User: How can a nanobody grip a patch of strands and loops where oily side chains lie among charges of both signs? The target is nuclear receptor 2C2-associated protein.

Target: MAESLICDNTQSRVSSVLNRDVKQFGKKFMFDSNEETCWNSDQGESQWVVLEFPQPVKVFELRIQFQGGFSGKSCKLEGSAKEEDLKRIVDFYPEDNNCLQSFPIQDVPLVQKLKIVFENSADFFGRIIVYTLEILGGKVL

Starting nanobody: DVQLQESGGGLVQAGGSLRLSCAASGSISSFWLMGWWRQAPGKEREFVARIQKNGRILLADSVKGRFTISIDSAENTLALQMNRLKPEDTAVYYCFAVSADNYWGQGTQVTVSS

Predicted starting complex, target first:
């Protein structure tokens, strides 16, 4: 069944958090369905999010809502099976705005880990701000 | 084992229309998505359209405004309505379905002449 794949059992990590203030700007704020909370990275040329699902999944679509001025304008999606090296799936190029943007994945890859790399930030210092990250797909039993 | 069978291909003049159908041996409600890919001679297979179980539709840019994808639950079929056909739409069209496994049809030829 096609559905949002991120759940309580999904493990996540991010590259950085502004001033290491996880309480205010941590990764969990991408997944809390609250438009007032966000993951806010620290400075850097490249920022990322890694997700590890409790089971293999097929991925159909990414949805990402940035803060305008802090978007990643050149992004990469990578994925793998459990305990394997990540491989490139697709490059995508978000617009710099506050809209929830959709990035379909035509090949419908089977993965258990995903990594999203955000590059070419609209912010001069390379910060990335994400209010919402959703992964749509199907769980493989 | 699921089998997919395409029909509705053929020869048509540019500007014309065709409707492709894809019948499944099992219930199509069991798939997460179904769609169409095509392959022209000497080219790689390319995405055309898909429809997800929740009704979300994705169309390739080259066919937006000309092609419509739909599911007919009563007939247990996937359809692709192709309007304002161009010679560059000439290809073998493959039905595609996804659940825990991926399934492909055998293909149906569409030829668009001037």

Advisor: It must cover nonpolar surface while giving polar groups partners in place of water. All structures and outcomes here are computed, so experiments could disagree. Numbering is sequential along each chain, without an antibody scheme.

Initially, binder W32 and L33 in CDR1 cover target F60. In CDR2, R50 hydrogen-bonds to the backbone of target F60 and I105, R56 forms a salt bridge with target E61, and L58 rests on target P104. CDR3 hydrogen-bonds to target K58.

User: What do R50L, R56K and L58N do?

Advisor: This design is expected to be a much weaker binder, and has no reliable placement. Leucine cannot supply R50's side-chain hydrogen bonds, lysine shortens the reach toward target E61, and asparagine is a polar neighbor for target P104. Any could contribute.

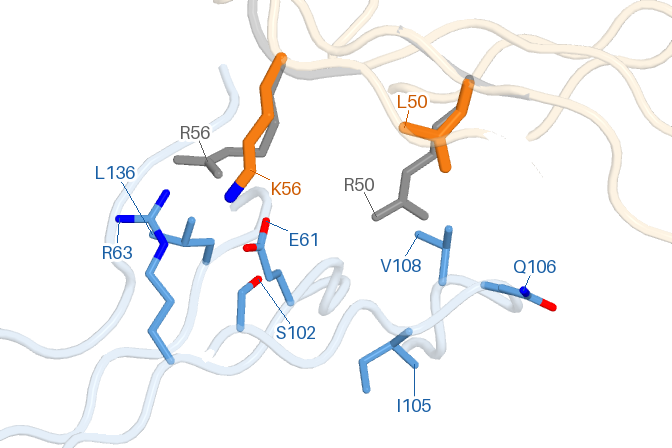
R50L and R56K overlaid on the parent's pose near target E61 and I105, with old side chains gray, new ones orange and target residues blue. Throughout, dashed lines are the polar contacts of just the one model drawn; the text follows the consensus of the predictions, so the two can differ.

User: And L33R, Q52R and S99N?

Advisor: They are expected to hurt badly. No dependable pose emerges, though two new charges beside nonpolar target F60 may be costly to bury.

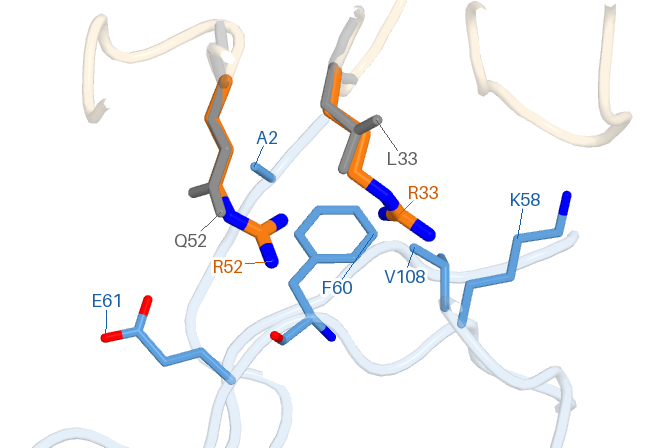
L33R and Q52R overlaid on the parent's pose near target F60 and E61.

User: What about R50G with R56Q?

Advisor: The modelled interface deteriorates sharply, leaving the placement uncertain. Glycine has no side chain to reach the target backbone, and neutral glutamine cannot form a salt bridge with target E61, so both losses may matter.

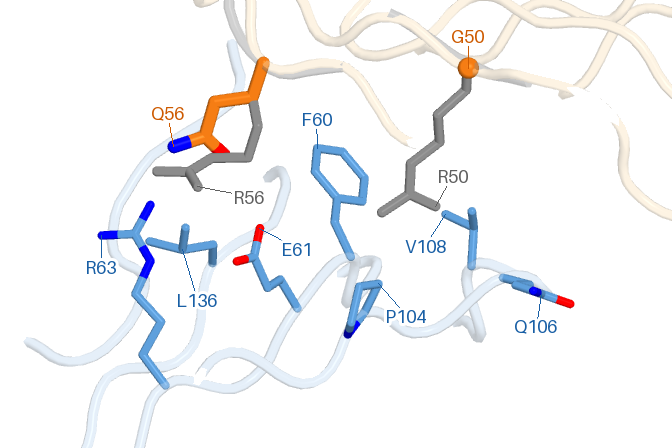
R50G and R56Q overlaid on the parent's pose near target F60 and E61.

User: How do W32T, K53F and A100E fare?

Advisor: The modelled interaction gets far weaker, with no convincing pose. Binder W32 spreads across target M1, K58, F60, G138 and K139, which little threonine probably cannot cover, although the other edits may share responsibility.

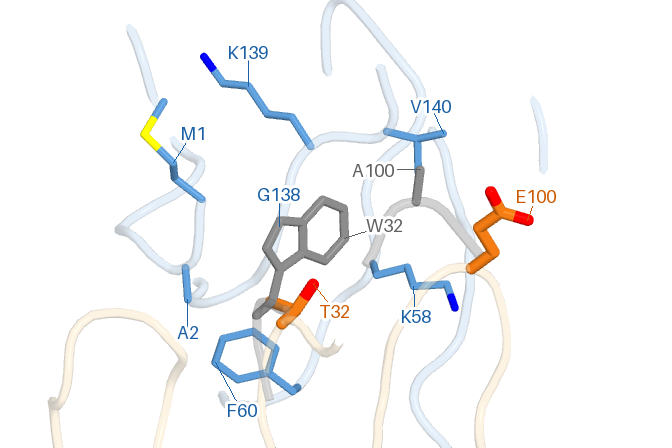
W32T and A100E beside target K58, F60 and G138.

User: What happens with A100P, D101W and N102D?

Advisor: These CDR3 edits are expected to help, and this design becomes the parent. Binder D102 turns a hydrogen bond with target K58 into a salt bridge. Binder P100 keeps the backbone bond to that lysine and adds packing against target V140, while W101 only grazes the lysine. Elsewhere, binder L33 gains target V108, W32 leaves target M1, and S99 loses its bond to target K58. Charge pairing and a stiffer loop are plausible causes, but neither is isolated.

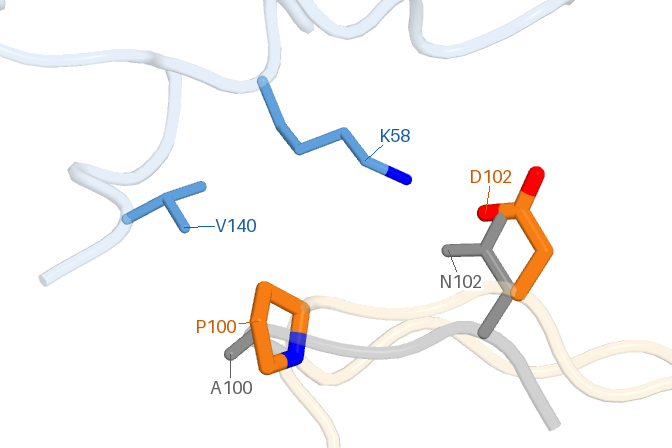
A100P and N102D beside target K58 and V140.

User: And R56N, P100A and W101Y?

Advisor: The result is expected to be a weaker binder than the parent. Binder N56 loses arginine's salt bridge to target E61 and hydrogen bond to target S102, while A100 gives up target V140. The tyrosine, like the tryptophan, only brushes target K58.

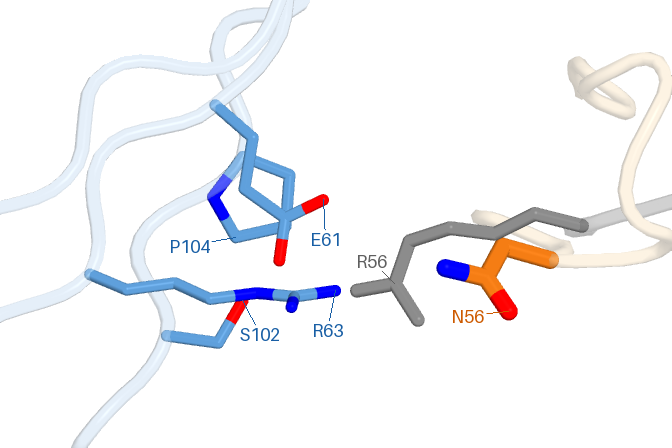
R56N beside target E61, R63 and S102.

User: What comes of L33Y with R56Y?

Advisor: The modelled interface deteriorates. Binder Y33 retains contact with target F60 and V108, but Y56 merely skims target P104. Losing arginine's bonds to target E61 and S102 seems the likelier cause.

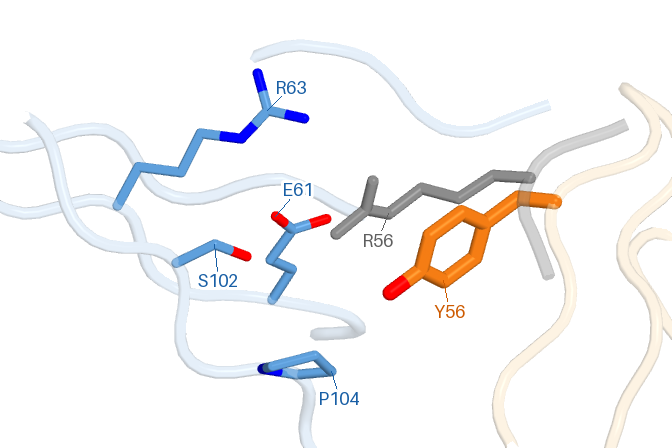
R56Y beside target E61, S102 and P104.

User: How about R56E, L58A and D102P?

Advisor: They are expected to hurt greatly, and the binder finds no clear placement. Glutamate would face the like charge of target E61, alanine offers target P104 less surface, and proline cannot form a salt bridge with target K58.

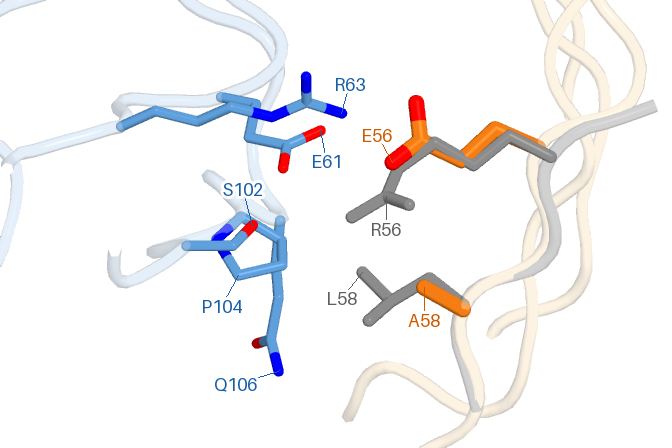
R56E and L58A overlaid on the parent's pose near target E61 and P104.

User: What do W32F, N54T and V98I do?

Advisor: The modelled interaction gets much weaker. The smaller ring of binder F32 keeps target F60 and G138 but loses target K58. Binder P100 also loses its bond to that lysine, and L33 leaves target V108. These losses apparently outweigh binder I98's new contact with target K58, while T54 hardly reaches the target's N-terminus.

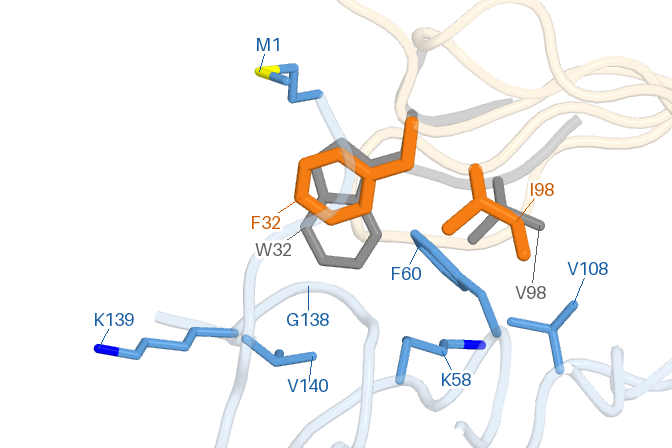
W32F and V98I beside target K58, F60 and V108.

User: And L33I with R50Y?

Advisor: Predicted binding is essentially unchanged, so the parent stays. The pose shifts, with binder Y50 replacing arginine's backbone bonds by packing against target F60 and hydrogen-bonding to target E61. Binder I33 keeps target F60 but loses target V108, and framework contacts rearrange around target Q106. Gains and losses seem to balance.

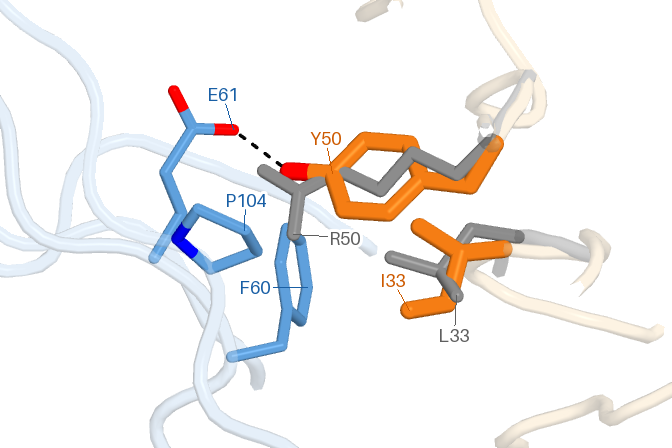
R50Y and L33I near target F60 and E61, with the parent overlaid on the new pose.

User: What about W32E, R56I and L58F?

Advisor: This is expected to be a far weaker binder, without a trustworthy pose. Plausibly, it suffers both from swapping a broad ring for a charge beside target F60 and from removing target E61's partner.

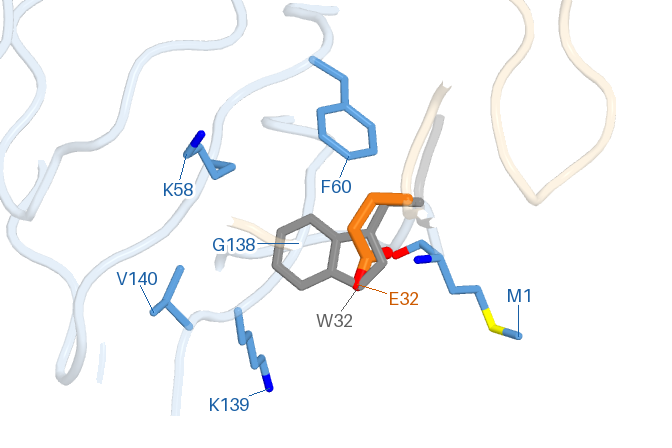
W32E overlaid on the parent's pose near target K58 and F60.

User: How do L33S, R50K and R56N fare?

Advisor: The modelled interface deteriorates severely, and its geometry is unresolved. Serine offers target F60 little cover, and asparagine offers target E61 no charge. Lysine stays positive but lacks arginine's forked array of hydrogen-bond donors, which may matter too.

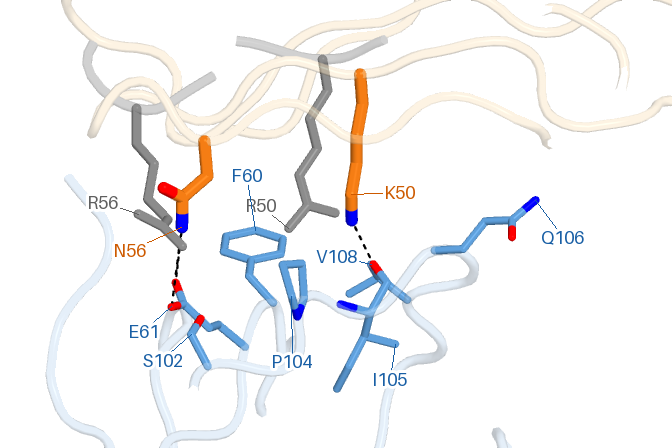
R50K and R56N beside target F60, E61 and I105.

User: What happens with L58I and V98I?

Advisor: The modelled interaction gets stronger, making this the new parent. Binder I58 stays on target P104, while I98, a carbon larger than valine, keeps target V108 and reaches target K58. Binder R50 adds a bond to target Q106's backbone, W32 regains target M1, and R56 packs against target E61, although L33 loses target V108 and P100 loses target V140.

A snugger fit may explain the gain. V98I also appears in the design with W32F and N54T, suggesting that it is not the main problem there.

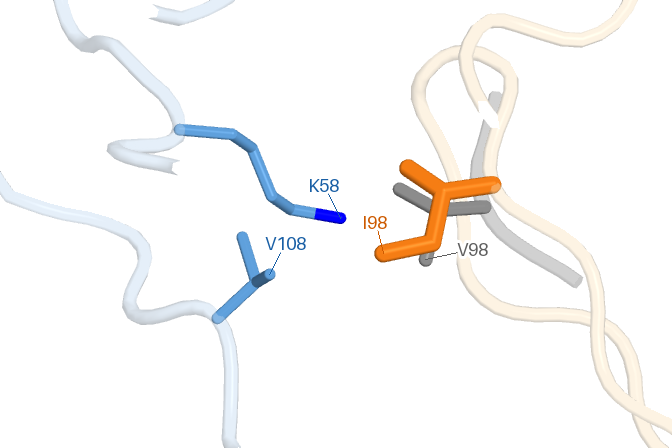
V98I beside target K58 and V108.

User: And K53R, R56G and W101T?

Advisor: Together they are expected to hurt considerably. Binder R53 still touches target M1, but G56 abandons target E61 and S102, and T101 loses the contact tryptophan makes with target V140 in this parent. Those losses probably drive the decline.

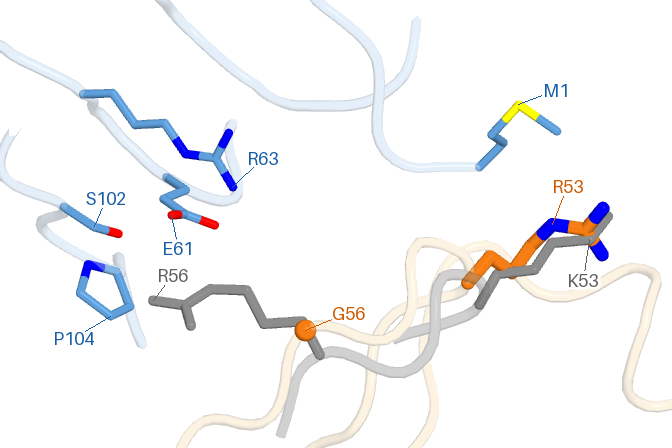
R56G and K53R beside target M1, E61 and S102.

User: What comes of L33V, R50D and I58L?

Advisor: A much weaker binder is expected, with no settled pose. Aspartate is a likely contributor, being short, negative and unable to donate hydrogen bonds to the target's backbone carbonyls.

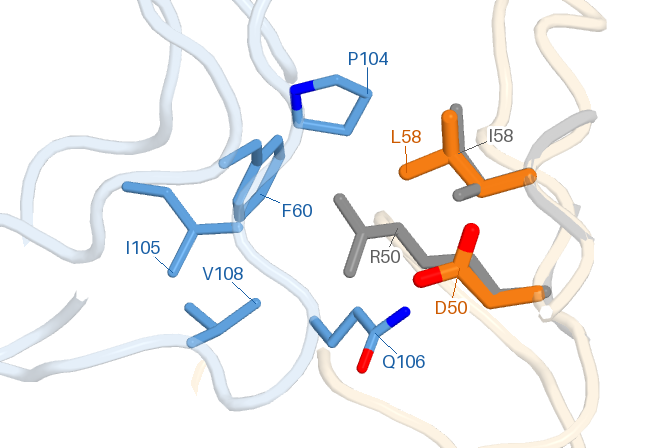
R50D and I58L overlaid on the parent's pose near target F60, P104 and I105.

User: How about R50H, I98Y and D102N?

Advisor: The modelled interaction gets far weaker. Without a reliable placement the reasons are tentative: histidine lacks arginine's reach, tyrosine may crowd target V108, and asparagine removes the charge paired with target K58.

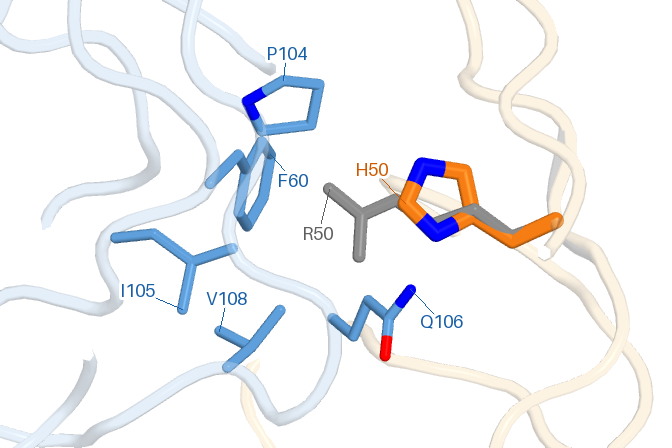
R50H overlaid on the parent's pose near target F60, I105 and Q106.

User: Which design is best overall?

Advisor: The one carrying L58I, V98I, A100P, D101W and N102D. It is expected to be a much stronger binder than the start, with moderate confidence in its modelled interface.

Its sequence: DVQLQESGGGLVQAGGSLRLSCAASGSISSFWLMGWWRQAPGKEREFVARIQKNGRIILADSVKGRFTISIDSAENTLALQMNRLKPEDTAVYYCFAISPWDYWGQGTQVTVSS

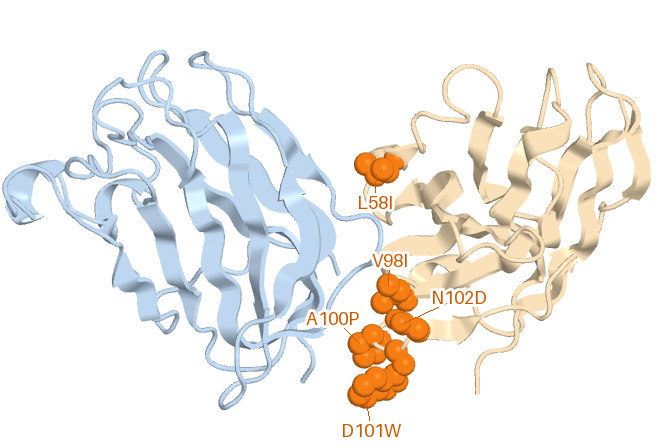
The whole final complex, with the target pale blue, the binder pale orange and side chains that differ from the start as orange spheres.

User: What does this target want from a binder?

Advisor: The predictions favor nonpolar cover bordered by matched charges. That means a broad ring at binder W32 over target K58 and F60, with hydrophobic side chains at binder 33, 58 and 98 against target F60, P104 and V108, respectively. Framework W37 and F47 cover target Q106. In CDR3, the favored combination has P100's backbone and acidic D102 engaging target K58, with W101 against target V140.

Arginine is favored at binder 56, to pair with target E61 despite nearby target R63, and at binder 50, to hydrogen-bond to the target backbone. Tyrosine at 50, alongside L33I, is a comparable alternative in a shifted pose.

Because the edits come in groups, preferences at single positions are inferences. On the binder, the predictions argue against shrinking W32, replacing R56, shortening position 50, or putting a charged or small polar side chain at 33.